The target is the bacterial protein MafB.

Target sequence: MPEKTVVNQPVGLGSTGRTIPNNLNEKLAMEQALSNPAVGRSLDIPMTDSRWPASDGWVKMSQNINGIEIHYLRNTNTGAVDDFKFK

Starting nanobody, numbered sequentially along the chain: QVQLQQSGGGLVQAGGSLRLSCAASGRTSSIQTTGWFRQAPGKEREFVGGIIWFNGSTTYADSVRGRFTISRDDAKATVYLQMNSLKPEDTAVYYCATTERLTKNYPESRFDIWGQGTQVTVSS

The predicted pose of the binder on its target:
């Protein structure tokens, strides 16, 4: 895969994932992940987006809720969370 | 592309109320999070409150909690900031901003599209 040309400012489209639930199960899963993000598992995948530098403490996270895979970002220094999406 | 048009604001006495509006146009179905920010003269812009569109969940800065309320009108693609019990320290230019990300992180750098700003002045 070629490295994409980074339009380094807000692309706006959730980087790599869908953010709109397709059904009630997905809506409830996302609400659960948003409400309790600390219980997710960290993914061993490098941060490459300059909006969330690994040097600031950002890591990729996942939760699977009722078979719905949700990825997001968490800052391990501050606890902030961002970029929730379905996978 | 999304554009934000702000309205409301003005001069009000301490203890009074104002409602600010932030109307989105363009590709509004892509909006997931709207935030309100404010900047007083000589100060850094600070978070006031935000709303997640798909379920209406709101978050507020401690300085405004209990006094400000964010609501939305999905049909008009508009978010409102109801400001009650206003204090002179609430005097600032107020901005709304949006992002397509689902986020509970409200630093201004996370927001892509910004409204033009609305002056709110609270006299003592």
């Amino acid at each position: 895969m070629p490295e994409k040309t980074v339009v380094n400012q807000p692309v706006g489209l959730g980087s790599t994932g869908r953010t709109i639930p397709n059904n009630l199960n997905e809506k409830l899963a996302m609400e659960q992940a948003l409400s309790n993000p600390a219980v997710g598992r960290s993914l061993d995948i490098p941060m490459t987006d300059s909006r969330w530098p690994a040097s600031d403490g950002w890591v990729k996270m996942s939760q699977n809720i009722n078979g719905i895979e949700i990825h997001y970002l968490r800052n391990t220094n501050t606890g902030a969370v961002d970029d929730f999406k379905f996978k | 592309q999304v554009q934000l048009q702000q309205s409301g604001g003005g001069l009000v006495q301490a203890g009074g109320s104002l409602r600010l509006s932030c109307a989105a146009s363009g590709r509004t179905s892509s909006i997931q999070t709207t935030g309100w920010f404010r900047q007083a003269p000589g100060k850094e812009r600070e978070f006031v409150g935000g709303i997640i569109w798909f379920n209406g969940s709101t978050t507020y800065a401690d300085s405004v909690r209990g006094r400000f309320t964010i609501s939305r009108d999905d049909a008009k693609a508009t978010v409102y900031l109801q400001m009650n019990s206003l204090k002179p320290e609430d005097t600032a230019v107020y901005y709304c901003a949006t992002t397509e990300r689902l986020t509970k992180n409200y630093p201004e750098s996370r927001f892509d599209i910004w409204g033009q700003g609305t002056q709110v002045t609270v006299s003592s």

All structures and binding effects described here were computed, and none was measured.

The first mutant combined L102F and N105V in the nanobody's CDR3, and predicted affinity decreased sharply. In the parent, the starting design, L102 lay against target T19, M30 and F84 and formed backbone hydrogen bonds with D83 and F84. N105 touched target A80 and D82 and paired with the backbone of V81. The mutant could not be placed reliably on the target. A phenyl ring may have crowded the site at 102, or valine may have suited the surroundings of an acid poorly, but the effects could not be separated.

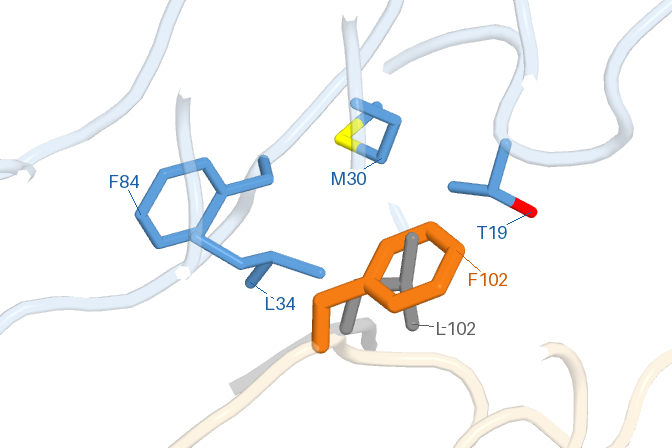
L102F beside target T19, M30, L34 and F84, with the old side chain gray, the new one orange and target residues blue. These views use one predicted model apiece and draw its polar contacts as dashes; the discussion ignores those that don't recur across predictions.

Q32D in CDR1, together with D112V in CDR3, was expected to give a much weaker binder. Q32 had rested on target T19, while D112 had no consistent contact. Aspartate shortened the reach at 32 and added a charge, and valine removed a charge at 112. With no dependable model of the complex, the cause remained open.

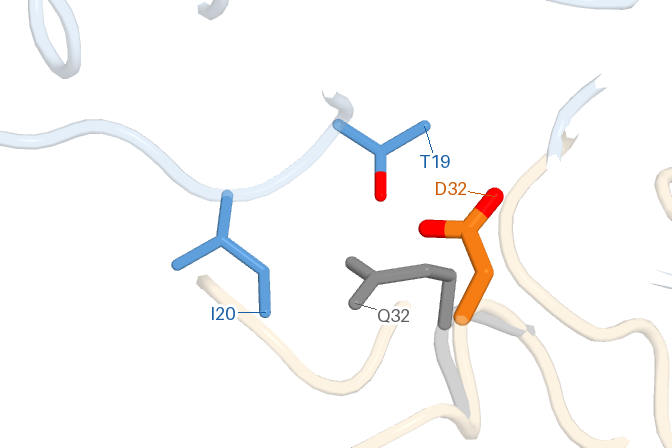
Q32D overlaid on the parent's pose, with target T19 and I20.

The CDR3 mutant carrying T103R and K104Y was far inferior by the score. T103 had hydrogen-bonded to target D82 and the backbone of V81, and K104 to the backbone of target L34. No convincing binding mode emerged. Arginine can pair with aspartate, but its length may have been a poor replacement for threonine's short-range hydroxyl. Tyrosine also gave up lysine's flexible, charged tip.

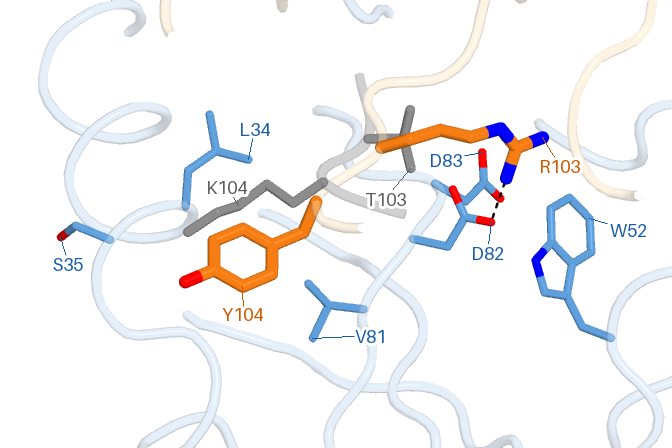
T103R and K104Y with target L34, S35, W52, V81, D82 and D83.

The next mutant changed CDR3 with E100N, R101I, L102R and R110Y, and was predicted to bind far more weakly. In the parent, E100 touched target L13, R101 and R110 each formed a salt bridge with target D82, and L102 occupied a largely nonpolar site. The substitutions removed both bridging arginines and introduced a charge where leucine had met target M30 and F84. Either could have contributed, though the pose was too uncertain to tell.

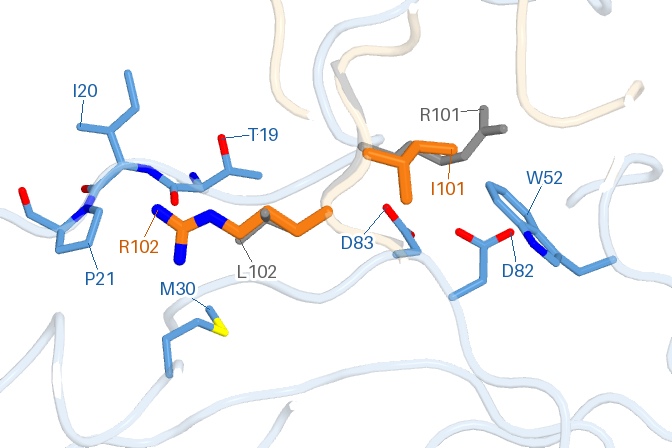
L102R and R101I superimposed on the parent's pose, with target T19, I20, P21, M30, W52, D82 and D83.

On its own, N55H in CDR2 was expected to hurt. N55 had sat against E31 on a target helix, and the histidine mutant had no well-defined placement. The larger ring may have fitted less easily there, although that modest contact did little to explain the result.

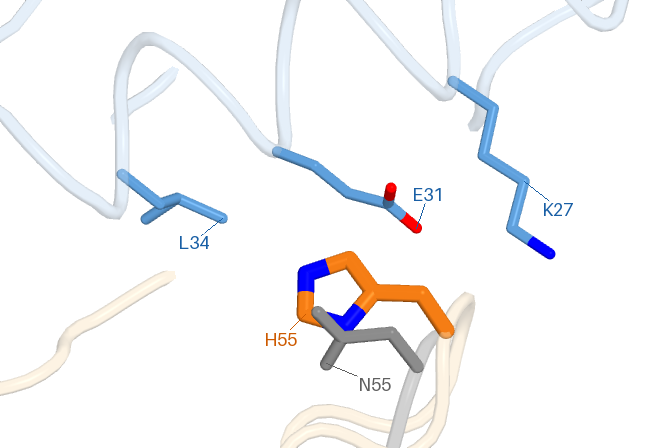
N55H with target K27, E31 and L34.

With Q32Y and K104S, predicted affinity fell steeply. Tyrosine added bulk where Q32 had met target T19. Serine was probably too short to reproduce K104's hydrogen bond to the backbone of target L34. The complex was not modelled reliably, so neither explanation could be checked.

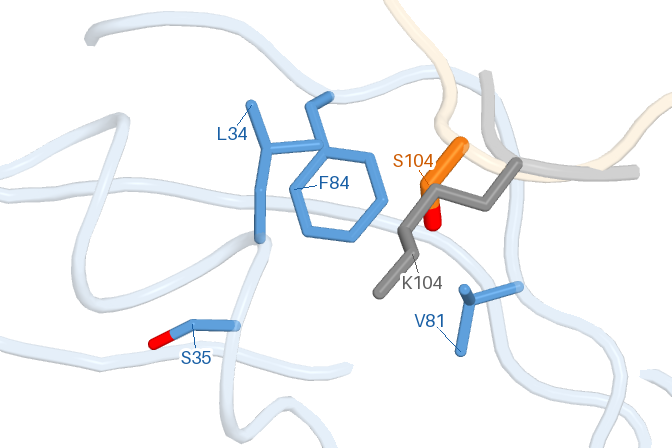
K104S laid over the parent's pose, with target L34, S35, V81 and F84.

A mutant spanning all three CDRs, with R27L, F54Y, L102I and R110S, was inferior by the score. The nanobody's R27 had only grazed target L13, whereas F54 had covered target K27, M30, E31 and L34. F54Y added a hydroxyl at that helical face, L102I kept a nonpolar side chain of the same size, and R110S removed the charge that paired with target D82. Losing that salt bridge was a plausible cost, but no trustworthy pose was available and no substitution was isolated.

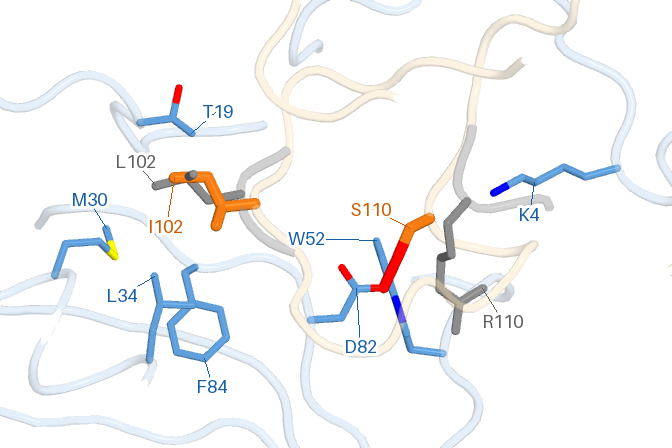
L102I and R110S with target K4, T19, M30, L34, W52, D82 and F84.

R101L and N105D were introduced together in CDR3, and predicted affinity increased greatly. R101 had bridged to target D82 but also lay near the like-charged target R51. Leucine gave up both the attraction and the repulsion, kept contact with target W52 and D83, and reached G14. D105 stayed on target A80, lost contact with D82, and hydrogen-bonded to the backbone of V81 in place of the former backbone-to-backbone bond. Elsewhere, Q32 gained a hydrogen bond to target T19, and R110 settled against target W52. Relieved repulsion or a better-seated loop may have contributed. This mutant became the parent.

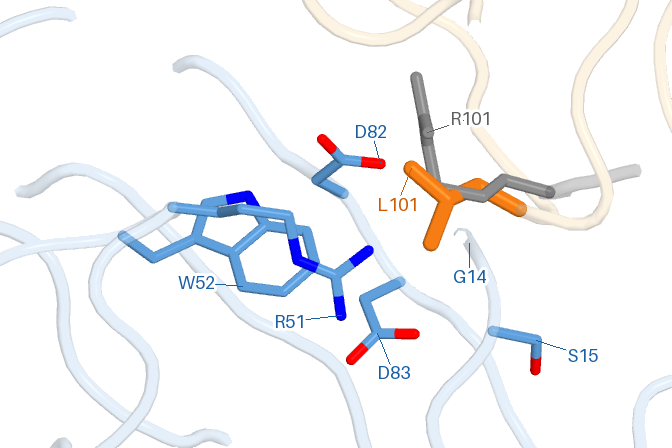
R101L with target G14, S15, R51, W52, D82 and D83.

R110Y alone was expected to make a much weaker binder. In the new parent, R110 hydrogen-bonded to the backbone of target R51, lay on W52 and supplied the remaining salt bridge to D82. The mutant had no reliable docked arrangement. Tyrosine can pack against tryptophan but cannot offer a positive charge, which suggested that this site needed arginine's polar end.

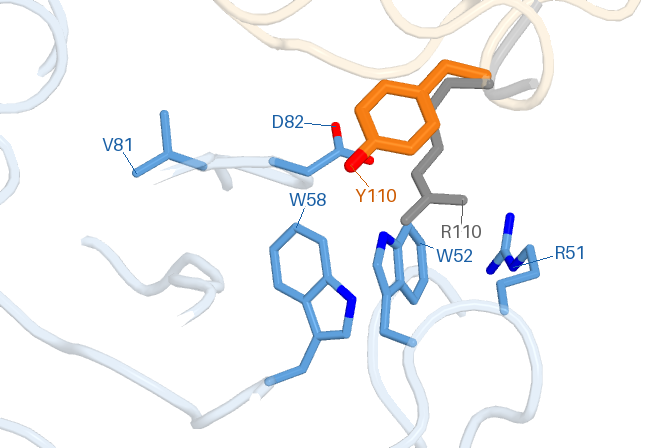
R110Y with target R51, W52, W58, V81 and D82.

The mutant with S30V in CDR1 and E100W in CDR3 was predicted to bind more weakly. Position 30 had no lasting target contact before or after. E100 had only brushed target G14, S15 and T19, while W100 lay against G12 and L13 in the same target loop. The added packing brought no net benefit, and the contacts did not show why.

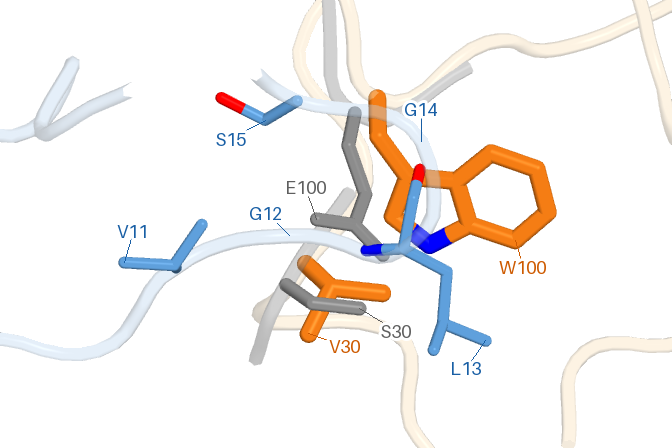
E100W and S30V with target V11, G12, L13, G14 and S15.

Combining F54L, L101R, L102I and K104R produced a mutant far superior by the score. L54 held on to target P21, K27 and M30 but released E31 and L34. The restored R101 regained its salt bridge to target D82, touched S15 and hydrogen-bonded to the backbone of L13, despite again lying near R51. I102 preserved leucine's packing and backbone bonds. R104 kept the bond to the backbone of target L34 and added backbone pairing with V81.

Nearby, D105 returned to backbone-to-backbone bonding with target V81 and reached W58, though it came close to the like-charged D82. N55 lost a hydrogen bond to target E31. The richer hydrogen bonding along CDR3 may have outweighed these costs, but no single substitution could be credited. The result also showed that removing R101 was not required for a favorable prediction. All four substitutions passed into the new parent, which retained D105.

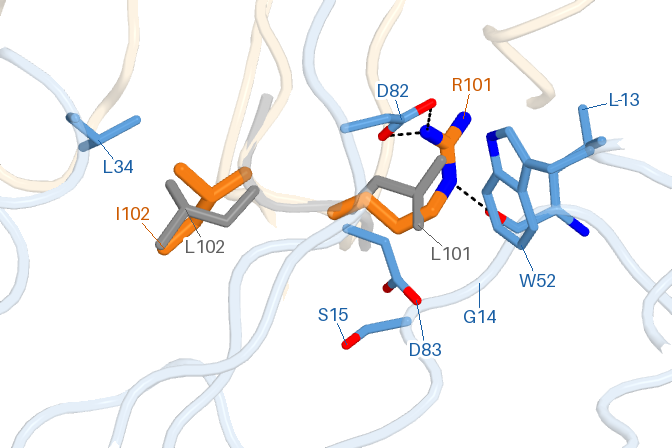
L102I and L101R with target L13, G14, S15, L34, W52, D82 and D83.

P107T in CDR3 was expected to help. Neither proline nor threonine made a persistent target contact, so the interface offered no direct explanation. Removing proline's ring constraint may have let the loop adopt its bound shape more easily. The substitution was carried forward.

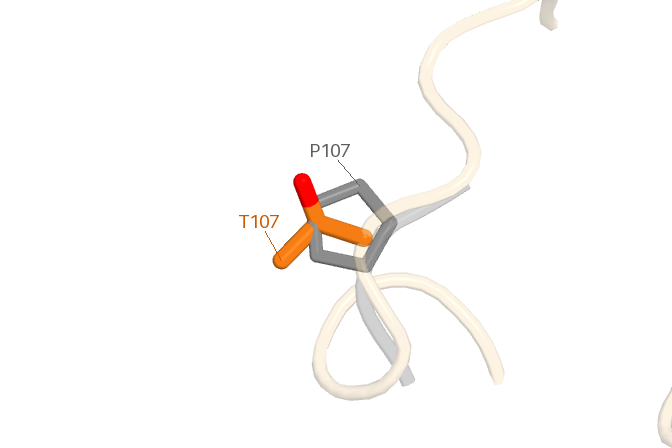
P107T, with no target residue near enough to be drawn.

Predicted affinity decreased for the CDR3 pair D105H and D112F. H105 kept aspartate's contacts with target W58, A80 and D82 and its backbone pairing with V81, without the like-charge repulsion. F112 stayed on target L13 and also reached Q9. These changes looked favorable locally and did not account for the decline. The pose shifted, however, so the larger rings may have disturbed the overall fit.

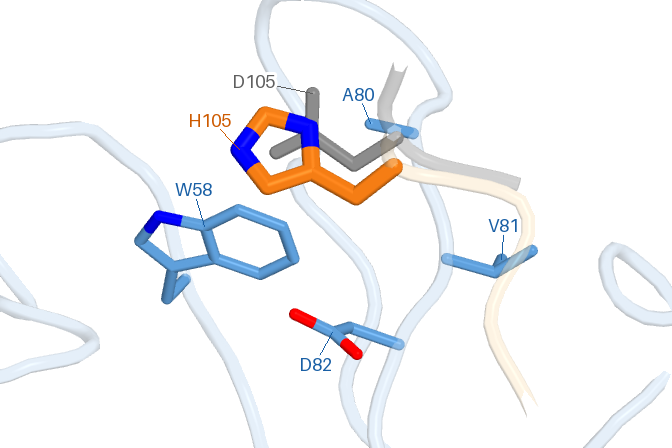
D105H with target W58, A80, V81 and D82.

The mutant bearing N55Y, R104I, R110Y and D112L was predicted to bind much more weakly. In a shifted pose, Y55 spread over target P21, K27, M30, E31 and L34 and bonded to the backbone of T19. The nanobody's L54 left its former patch for target I20, so tyrosine largely took over an already covered surface. I104 touched target L34, P37 and V81 but lost arginine's hydrogen bonds. Y110 only skimmed target W58 and D82, and L112 lost hold of target L13. The extra packing apparently could not make up for the missing polar anchors.

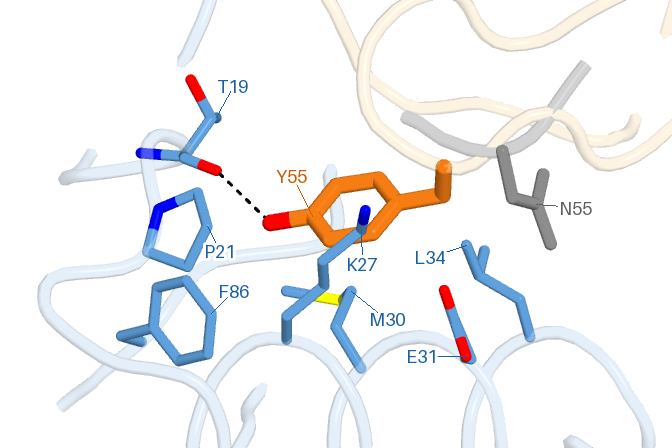
N55Y with target T19, P21, K27, M30, E31, L34 and F86.

The single substitution R110H was expected to yield a weaker binder. Histidine preserved the hydrogen bond to the backbone of target R51 but lost the packing on W52 and the salt bridge to D82. Being shorter and mostly neutral, it seemed able to do only part of arginine's job.

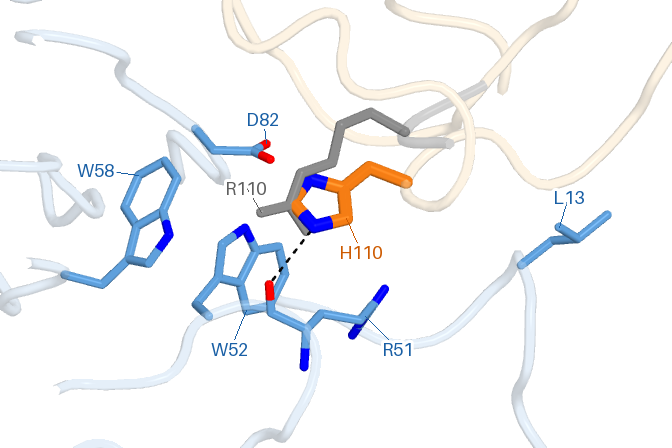
R110H with target L13, R51, W52, W58 and D82.

T103I with R110N was expected to hurt substantially. Isoleucine still touched target D82 but, lacking a hydroxyl, lost threonine's hydrogen bonds to D82 and the backbone of V81. N110 barely reached target D82 and kept none of arginine's bonds. The nanobody's R104 and D105 also lost their backbone pairing with target V81. Removing both partners of D82 probably loosened the adjoining stretch of CDR3.

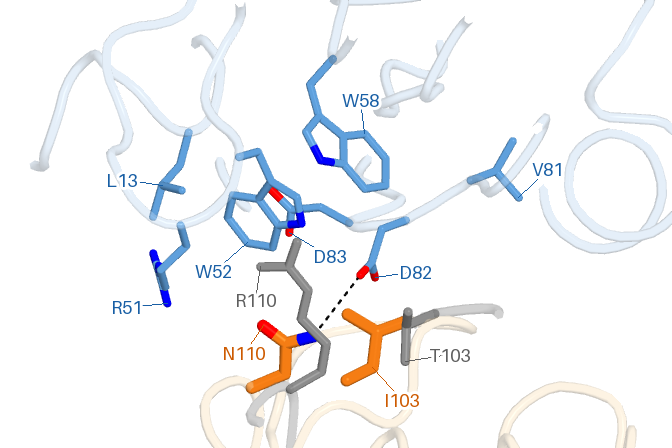
R110N and T103I with target L13, R51, W52, W58, V81, D82 and D83.

The mutant with R101Y and R104V was markedly inferior by the score. Y101 remained on target S15, W52 and D83 and hydrogen-bonded to R51, but lost the D82 salt bridge and the contacts with L13 and G14. V104 kept backbone pairing with target V81 but no longer bonded to the backbone of L34. The pose moved, and L54 exchanged target K27 for E31. Since leucine had been tolerated at 101 in an earlier parent, the ring's bulk or the lost reach at 104 may have mattered as much as the salt bridge.

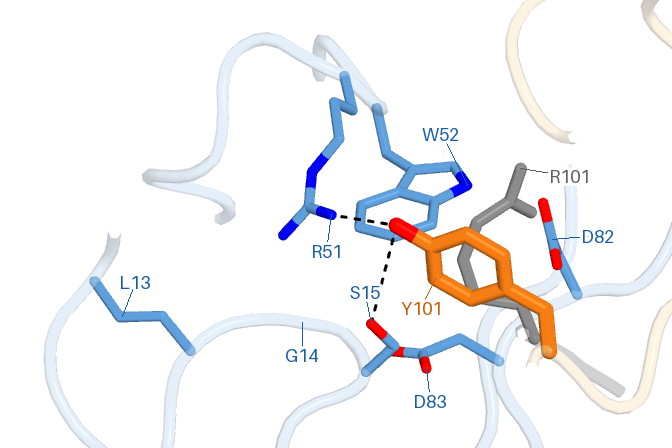
R101Y with target L13, G14, S15, R51, W52, D82 and D83.

The best design overall was the parent established by P107T. It differed from the start by F54L, L102I, K104R, N105D and P107T, with position 101 back at arginine. Its interface was modelled with confidence, and it was predicted to bind far more tightly than the starting nanobody.

Final sequence: QVQLQQSGGGLVQAGGSLRLSCAASGRTSSIQTTGWFRQAPGKEREFVGGIIWLNGSTTYADSVRGRFTISRDDAKATVYLQMNSLKPEDTAVYYCATTERITRDYTESRFDIWGQGTQVTVSS

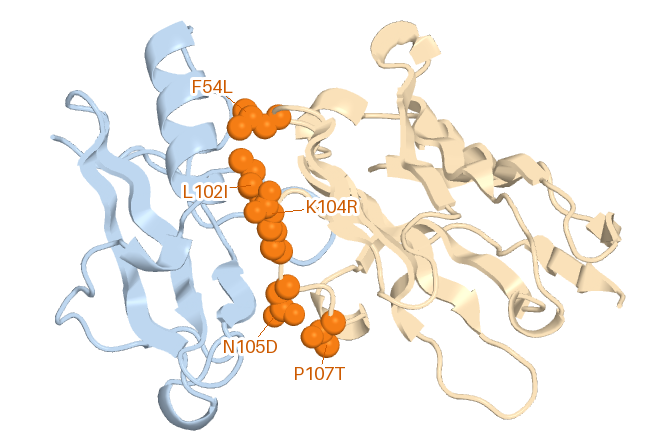
The final complex, with the target pale blue, the nanobody pale orange and the side chains that differ from the start as orange spheres.

The predictions favored a CDR3 that paired its backbone with target V81, D83 and F84 and surrounded target D82 with polar partners. Arginine at nanobody position 110 had the clearest support, combining a salt bridge to D82 with contacts to target R51 and W52. Every mutant that replaced it was predicted to bind more weakly. Threonine at 103 supplied short-range hydrogen bonds, and lysine or arginine at 104 reached the backbone of target L34. Position 101 accepted arginine or leucine, depending on its neighbors. Aspartate at 105 featured in every improved design but was never tested alone.

The favored nonpolar contacts came from leucine or isoleucine at 102, against target T19, M30, L34 and F84, and from I52 and L54 along the target helix. Q32 on target T19 and N55 on target E31 completed the interface, and threonine was preferred to proline at 107 without touching the target. The predictions argued against stripping the polar groups from 103, 104 or 110, and against adding rings merely to gain contact. Mutants with new aromatic side chains consistently ranked below their parents, although most also carried other substitutions.